Interviewer: The target is the cystatin fetuin-A-type domain of antihemorrhagic factor cHLP-B from Gloydius brevicauda.

Target sequence: HHLQSHVDCNGEDAEKWADMAVHYINEHNLHGYKQVFNVINEIHVLPRRPRGKIIILELKLLETECHVLDPTPVENCTVRPPHYHAVEGDCDVKILHDEGVDKVIGAKCH

Starting antibody Fv, numbered sequentially along each chain: VH: QVQLVQSGAEVKKPGASVKVSCKAFGYTFTKHPMHWVRQAPGQGLEWVGWILPLVGYANYAQKFQGRVTMTRDTSISTAYMELSRLRSDDTAVYYCARERIIGRELDIWGQGTMVTVSS VL: DIQMTQSPSSVSASVGDRVTIACRASESISNRLNWYQQRPGKAPQLLIYAASTLESGVPSRFSGSGSGTDFTLTINSLQPEDFATYYCQQGYSSSGTFGGGTKLEIK

Backbone model:
């Protein structure tokens, strides 16, 4: 299914989903470096049977020099300068939305 | 109500520095990149760079590398742009503009700050 | 950096006219092209994003089209408030480069 690339979601929902996505990526990457939100490139909303919906975020992130196990808050971490990057989107993140509850169910980064 | 309010006009001599401020109201300052765009009198818009307020990371146009510094103070939701070694062709209105969290469009602009550099 | 070339640099037109403004990117930017309107003495305002999507509150006489490298802004049936300068801007890379602008003047 192809959904509208610029969805009708309000800024508060997008902000919440971005926070959840970045948190998930940093918490589940034991061998990587902390990532910082840059922008949502697109949001896709897919219906899910028997109920709910799947939110897919195409995120652009910036990598910091802080390892994910480093207790330093991300706002105090130095961001690595982005290298040349020909492909759009750094990560695709899936969020299950069901009965007012949102949960990240997976992420794929490039 | 979402808005950006900039500091007042500045008059500088060549070789000096100027620091322009941009205070954000009505939205989460750390979630949106902040751009700086300038416009010389009678000329078009010129992108200077952006800052990511959460972490203070800034990306500058090549033309301004080494002369511009963008910073912020998240406790007062304020972004700053400092331009050093000013020359007469830096005379321009300097705008801050917010990037939307989805996409890279600039949806909210400050009122602009006139910086005049006279020899 | 991606260069944005805008044409024409100025247009003289009358109320009721149809005007088309062109914008070309030096490399493909997909549909990541924004249009801004700037009235004299005012900050720019977002008009169109993603090449063809109108910002909230923008009249339907404005339309945008294109993808890749070639884009157009069309204003049907010009109104007095449409006499302003229009800028395109690529939103594909983080650099946010602008076209040179098109000044739309009343004839």
């Amino acid at each position: 299914h192809h959904l509208q690339s610029h969805v009708d979601c309000n800024g508060e929902d997008a902000e919440k989903w971005a926070d959840m996505a970045v948190h998930y990526i940093n918490e589940h990457n034991l061998h990587g470096y902390k990532q910082v939100f840059n922008v949502i490139n697109e949001i896709h909303v897919l219906p899910r049977r028997p109920r709910g919906k799947i939110i897919i975020l195409e995120l652009k992130l910036l990598e910091t020099e802080c390892h994910v196990l480093d207790p330093t808050p991300v706002e105090n971490c130095t961001v690595r300068p982005p290298h040349y990057h020909a492909v759009e989107g750094d990560c695709d993140v899936k969020i299950l939305h069901d009965e007012g509850v949102d949960k990240v169910i997976g992420a794929k980064c490039h | 109500q979402v808005q950006l309010v900039q500091s007042g006009a500045e008059v500088k001599k060549p070789g000096a520095s100027v620091k322009v401020s941009c205070k954000a109201f009505g939205y989460t300052f750390t979630k949106h990149p902040m751009h700086w765009v300038r416009q010389a009198p009678g000329q078009g818009l010129e992108w200077v760079g952006w800052i990511l307020p959460l972490v203070g990371y800034a990306n500058y146009a090549q033309k301004f590398q080494g002369r511009v510094t963008m910073t912020r103070d998240t406790s007062i939701s304020t972004a700053y742009m400092e331009l050093s070694r000013l020359r007469s062709d830096d005379t321009a209105v300097y705008y801050c503009a917010r990037e939307r969290i989805i996409g890279r469009e600039l949806d909210i602009w400050g009122q602009g700050t006139m910086v005049t550099v006279s020899s | 950096d991606i260069q944005m070339t805008q044409s024409p640099s100025s247009v003289s037109a009358s109320v009721g006219d149809r005007v088309t403004i062109a914008c070309r990117a030096s490399e493909s930017i997909s549909n990541r092209l924004n249009w801004y309107q700037q009235r004299p003495g005012k900050a720019p305002q977002l008009l169109i994003y993603a090449a063809s999507t109108l910002e909230s509150g923008v009249p339907s006489r404005f339309s945008g089209s294109g993808s890749g490298t070639d884009f157009t802004l069309t204003i049907n049936s010009l109104q007095p408030e449409d006499f302003a300068t229009y800028y395109c801007q690529q939103g594909y890379s983080s650099s946010g480069t602008f076209g040179g602008g098109t000044k739309l003047e009343i004839k």

Designer: All structures and binding outcomes here are computed predictions, with no affinity measurements behind them.

Interviewer: What happens with VH E99S + VH R104L + VL Y49S?

Designer: It scores far below the starting design, which remains our template, the best design so far. In the template, VH R104 rests against target V39, VL Y49 against target H6, and VH E99 grazes target N38 and V39. The mutant cannot be placed reliably on the target, so its contacts offer no explanation, and no single mutation can be blamed.

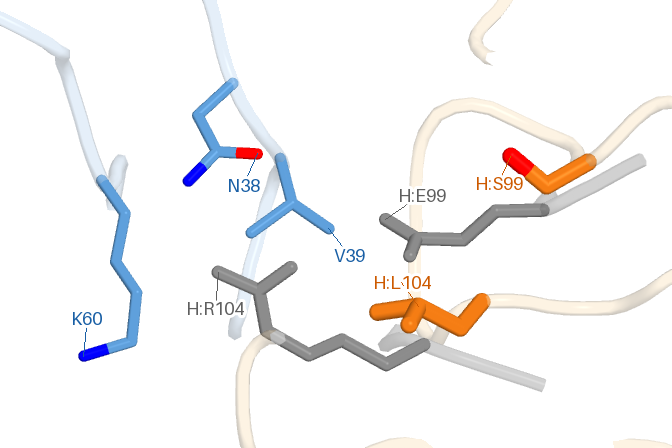
VH R104L and E99S near target N38, V39 and K60, with old side chains gray, new ones orange and target residues blue. Here and below, any dashes link polar atoms that lie close in one sampled model; only those that persist from model to model count as bonds in the text.

Interviewer: What about VH I102V, in CDR-H3?

Designer: Predicted binding is improved, and this becomes the template. Isoleucine contacts target H6, A14, I40 and I43. Valine keeps I40 and I43 and exchanges the others for C9. It is also branched and hydrophobic but one carbon smaller, so it may fit this patch more comfortably.

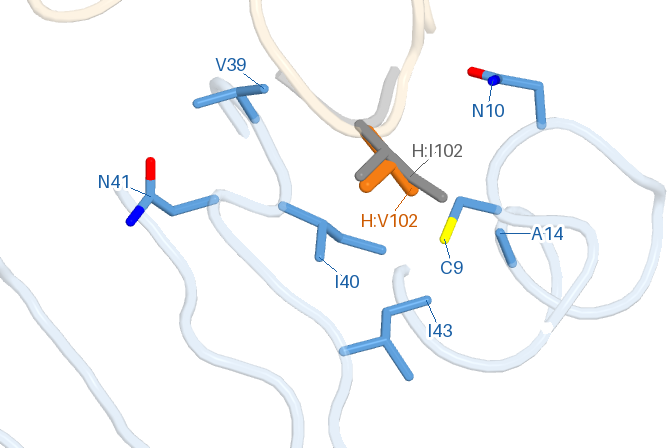
VH I102V beside target C9, A14, I40 and I43.

Interviewer: How does VH K31S + VH H32R + VL R32K fare?

Designer: It is superior by the score, and all three mutations carry forward. In CDR-H1, VH K31 gives up a salt bridge to target D19, while the new serine touches and hydrogen-bonds to target E15. VH H32 only brushes E15, whereas the longer, positive arginine forms a salt bridge with it. VH T28 gains a hydrogen bond to E15 too.

VL K32 bonds to the backbone of target N41 and pairs with E42, contacts that VL R32 makes in the starting design but scarcely retains after VH I102V. Better pairing with these acidic residues plausibly helps, though the contributions cannot be separated.

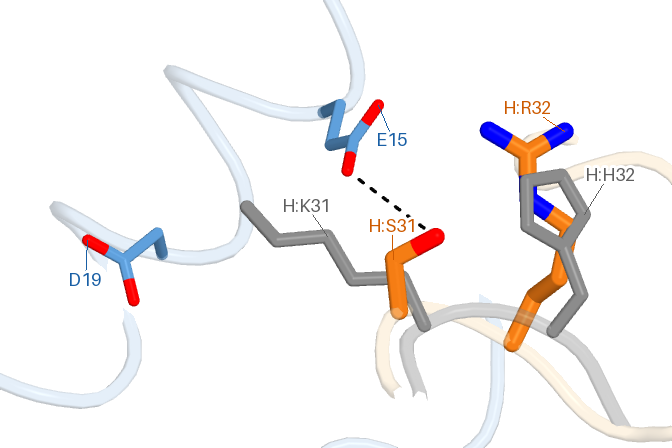
VH K31S and H32R with target E15 and D19.

Interviewer: And VH I101V?

Designer: Predicted binding is essentially unchanged, so isoleucine stays. Valine keeps the contacts with target A14, E15 and F37 and the backbone hydrogen bond to I40, and it leans on I40 in place of N10. Nearby, VH R32 lies closer against target E15 while VH T28 loses its bond there. The smaller side chain seems to cover the same essential surface.

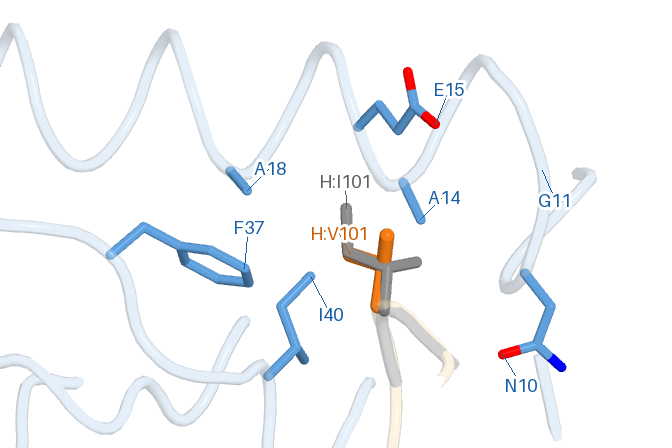
VH I101V among target N10, A14, E15, F37 and I40.

Interviewer: What does VH L54K + R100Q + V102I do?

Designer: It scores about level with the template and is not kept. VH residue 54 shifts from target E75 to V36, and VH residue 100 leaves target N10 to skim V39. VH I102 holds target I40 and I43, with A14 replacing N10. VH L52 and Y57 add hydrophobic contacts. Since valine was favored at VH 102 earlier, other changes may be offsetting its removal.

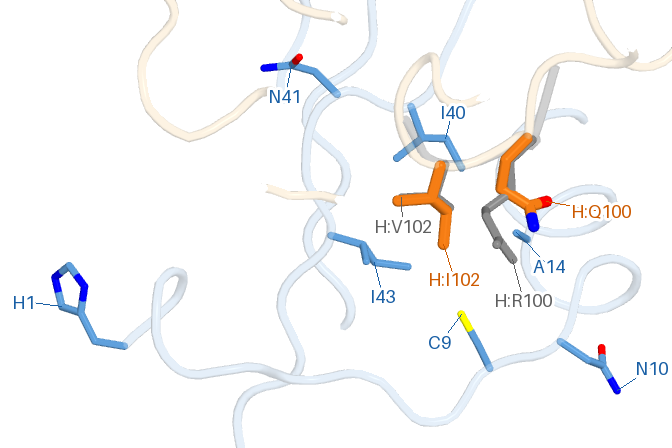
VH V102I and R100Q near target N10, A14, I40 and I43.

Interviewer: What about VH T28K, in CDR-H1?

Designer: There is no clear predicted gain or loss, and threonine stays. A hydrogen bond to target E15 gives way to a salt bridge with D19, and VH Y57 picks up target P82. Trading one polar contact for another may simply break even.

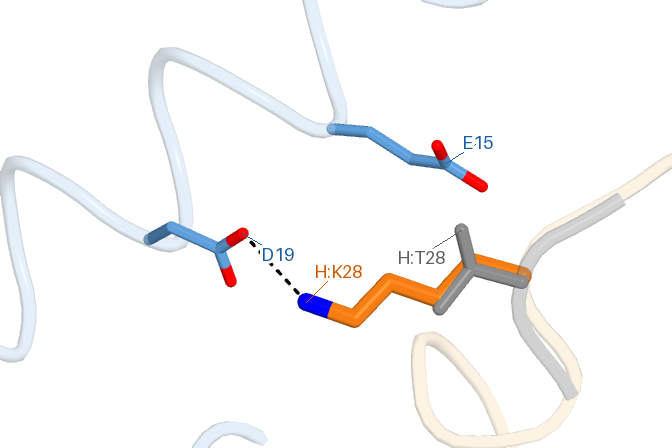
VH T28K with target E15 and D19.

Interviewer: And VH L54K on its own?

Designer: It scores about the same, leaving the template in place. This CDR-H2 residue again moves from target E75 to V36, and the lysine forms no salt bridge with E75. VH L52 also gains target V36, while VH T28 and R100 lose target E15 and N10, respectively. Placing a positive charge near an acid does not guarantee a pair.

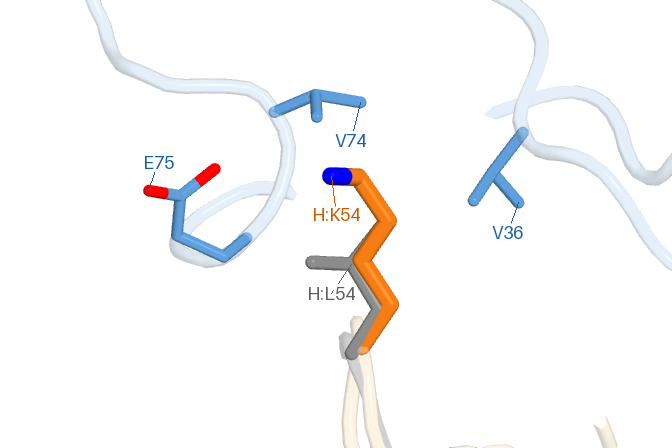
VH L54K near target V36, V74 and E75.

Interviewer: How does VH S31T compare?

Designer: Predicted binding holds steady, and serine is retained. The bulkier threonine loses the hydrogen bond and close contact with target E15, only grazing F37 and N38. VH T28 also loses its bond to E15, and VH R104 approaches the like-charged target K60. Those hydroxyl bonds to E15 appear dispensable.

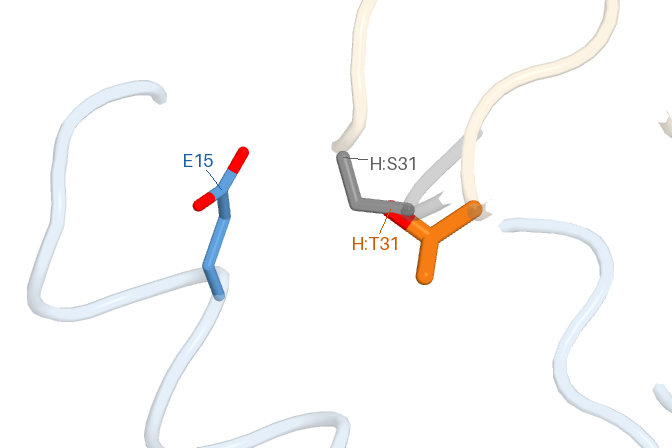
VH S31T beside target E15.

Interviewer: What comes of VH E99Q, in CDR-H3?

Designer: A slight predicted gain, which makes this the template. Both side chains only brush target N38 and V39. VH I101 gains contact with target I40, while VH S31 and R104 lose hydrogen bonds to target E15 and N38, respectively. Removing a negative charge while keeping the shape may help, but the contacts do not clearly explain the result.

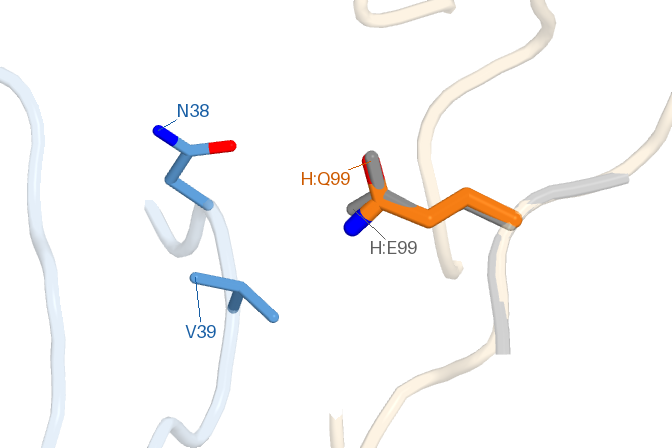
VH E99Q near target N38 and V39.

Interviewer: And the same substitution further along the loop, VH E105Q?

Designer: Predicted binding is about unchanged, so glutamate remains. Neither residue contacts the target consistently, which may be why its charge matters little. Hydrogen bonds appear elsewhere, from VH Q99 and R104 to target N38 and from VL Y49 to target N10, without evident benefit.

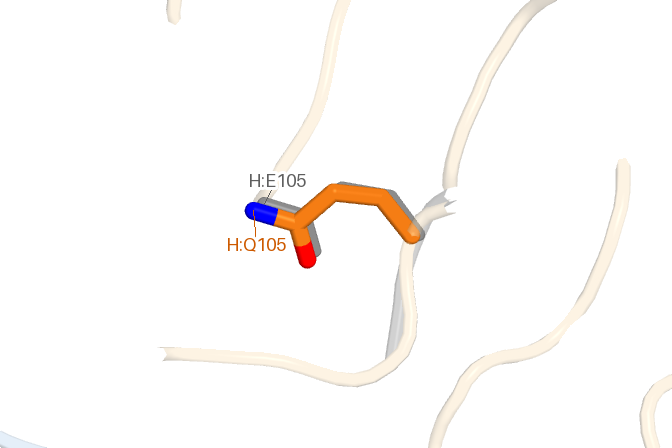
VH E105Q, with no target residue close enough to be drawn.

Interviewer: What does VH T28N give?

Designer: It roughly ties with the template and is not adopted. Asparagine's amide hydrogen-bonds to target E15, apparently standing in for threonine's hydroxyl. VH R100 gains contacts with target C9 and N10, to no clear advantage.

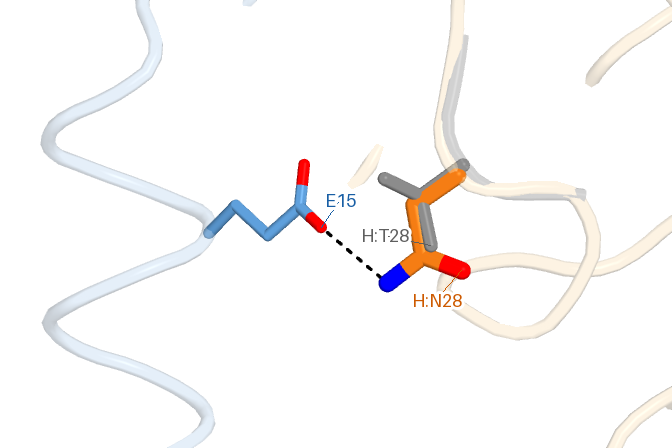
VH T28N beside target E15.

Interviewer: What about VH R32H + VH V102I + VL K32R, which restores three starting residues?

Designer: The modelled interface deteriorates, and the template stands. VH H32 hardly reaches target E15, so the salt bridge disappears, as does the bond from VH T28. VH I102 adds target Q4, V7 and A14, while VH I101 loses A14. VL R32 keeps target N41 and E42 and adds a bond to Q4. The lost E15 bridge is a plausible cause, despite a new one from VH R100 to target D8, but this mutant does not isolate it.

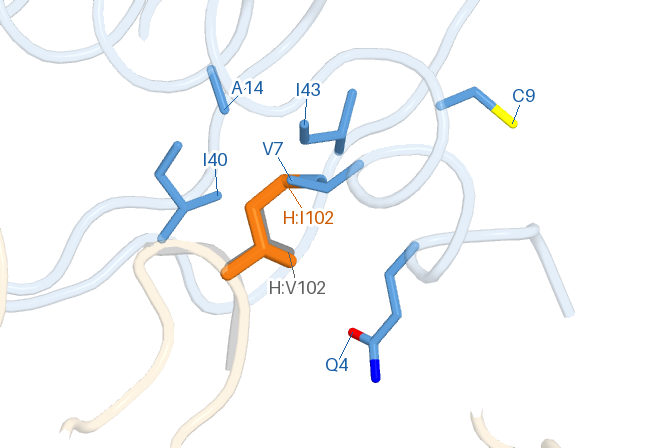
VH V102I among target Q4, V7, A14, I40 and I43.

Interviewer: How about VH T28F?

Designer: It scores neither clearly above nor below the template, which keeps threonine. Phenylalanine cannot make the hydrogen bond and only skims target E15, while VH S31 regains its own bond there. With lysine and asparagine also tolerated, VH 28 looks permissive.

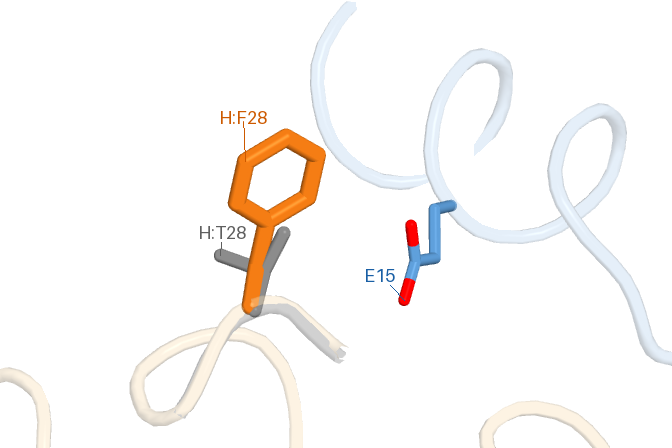
VH T28F near target E15.

Interviewer: What happens with VH S31T + I101L + V102N?

Designer: Predicted binding is reduced, so none is kept. VH T31 has little contact with target E15. VH L101 retains target E15, F37 and the backbone bond to I40, but no longer nestles against A14 and I40. VH N102 bonds to the backbone of target C9, yet sets a polar amide against I40 and I43. The salt bridges from VH R32 to target E15 and VH R104 to target E88 also vanish. Since VH S31T alone was neutral, a poorer hydrophobic fit in CDR-H3 is the likelier cause.

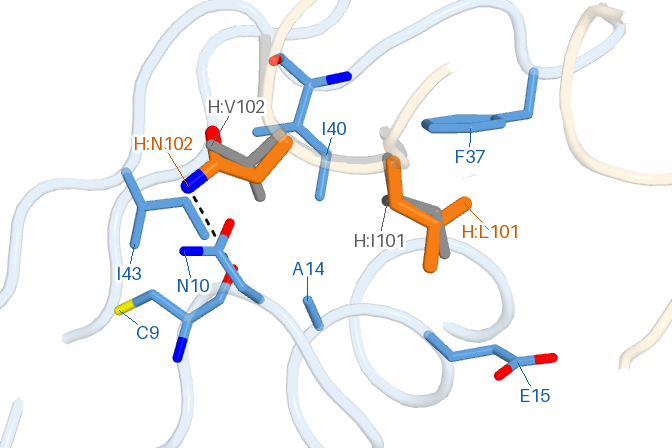
VH I101L and V102N with target C9, A14, E15, F37, I40 and I43.

Interviewer: And VH Y57L, in CDR-H2?

Designer: This mutant is inferior by the score, so tyrosine stays. Its ring spans target L62, V79 and P82, whereas leucine reaches only V79. VH V55 also loses target V36, and VH R32 its bridge to target E15, although VH V102 gains target H2. The patch seems to need the ring's breadth as well as its hydrophobicity.

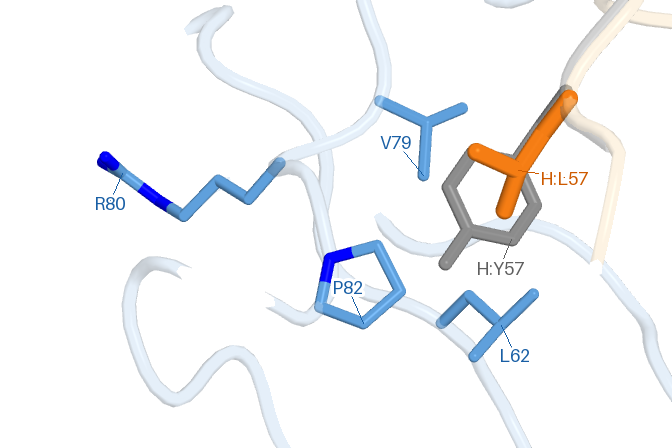
VH Y57L beside target L62, V79, R80 and P82.

Interviewer: How does VH L52N + L54Y + Q99R turn out?

Designer: Predicted binding is much the same, and the template is retained. All three old residues touch the target only lightly. VH N52 hydrogen-bonds to target N38 and the F37 backbone and meets L62. VH Y54 lies against target V74 and E75, bonding to the latter. VH R99 bonds to the backbone of target N38 and contacts V39. The richer contacts do not explain the tie, though the cost of stripping water from polar groups may cancel their benefit.

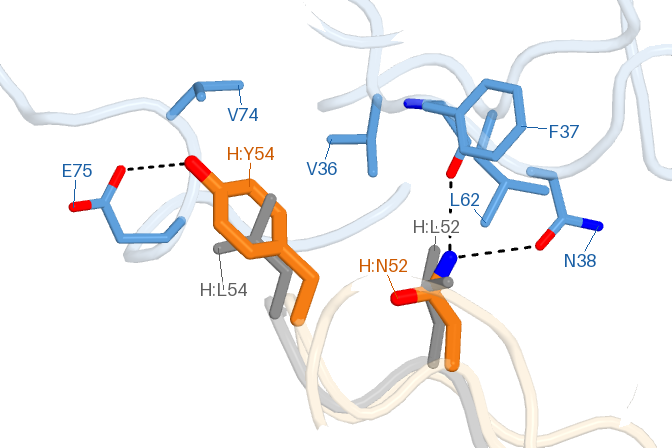
VH L52N and L54Y near target F37, N38, L62, V74 and E75.

Interviewer: Which design is best overall?

Designer: The one carrying VH K31S + H32R + E99Q + I102V with VL R32K. It scores far above the start, and its interface is predicted with confidence.

Final sequence: VH: QVQLVQSGAEVKKPGASVKVSCKAFGYTFTSRPMHWVRQAPGQGLEWVGWILPLVGYANYAQKFQGRVTMTRDTSISTAYMELSRLRSDDTAVYYCARQRIVGRELDIWGQGTMVTVSS VL: DIQMTQSPSSVSASVGDRVTIACRASESISNKLNWYQQRPGKAPQLLIYAASTLESGVPSRFSGSGSGTDFTLTINSLQPEDFATYYCQQGYSSSGTFGGGTKLEIK

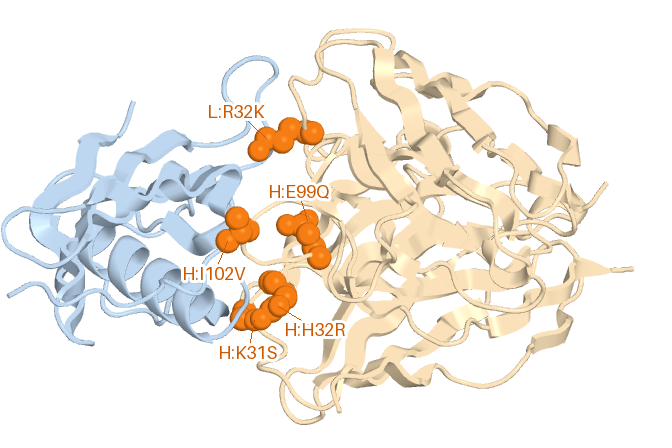
The final complex, with the target pale blue, the binder pale orange and side chains that differ from the start as orange spheres.

Interviewer: What does this target want from a binder?

Designer: The predictions favor a CDR-H3 whose backbone bonds to target I40 through VH 101 and G103. Its side chains are best hydrophobic and branched near the backbone: isoleucine or valine at VH 101 against target A14 and F37, and valine at VH 102 against target I40 and I43. In CDR-H2, they favor tyrosine at VH 57 across target L62, V79 and P82, with VH V55 alongside on target V36 and V79.

Around these patches, the favored design meets acids with positive charges: VH R32 with target E15, VH R104 with target E88, and VL K32 with target E42. Glutamine is slightly preferred to glutamate at VH 99, while VH 28, 54 and 105 tolerate the substitutions tried.

The predictions argue against shrinking VH Y57 to leucine, and against the combinations that put leucine and asparagine at VH 101 and 102 or replace VH E99, VH R104 and VL Y49 together. They also suggest protecting the VH R32 bridge to target E15, since every mutant that loses it scores lower. Extra hydrogen bonds alone bring no dependable predicted gain.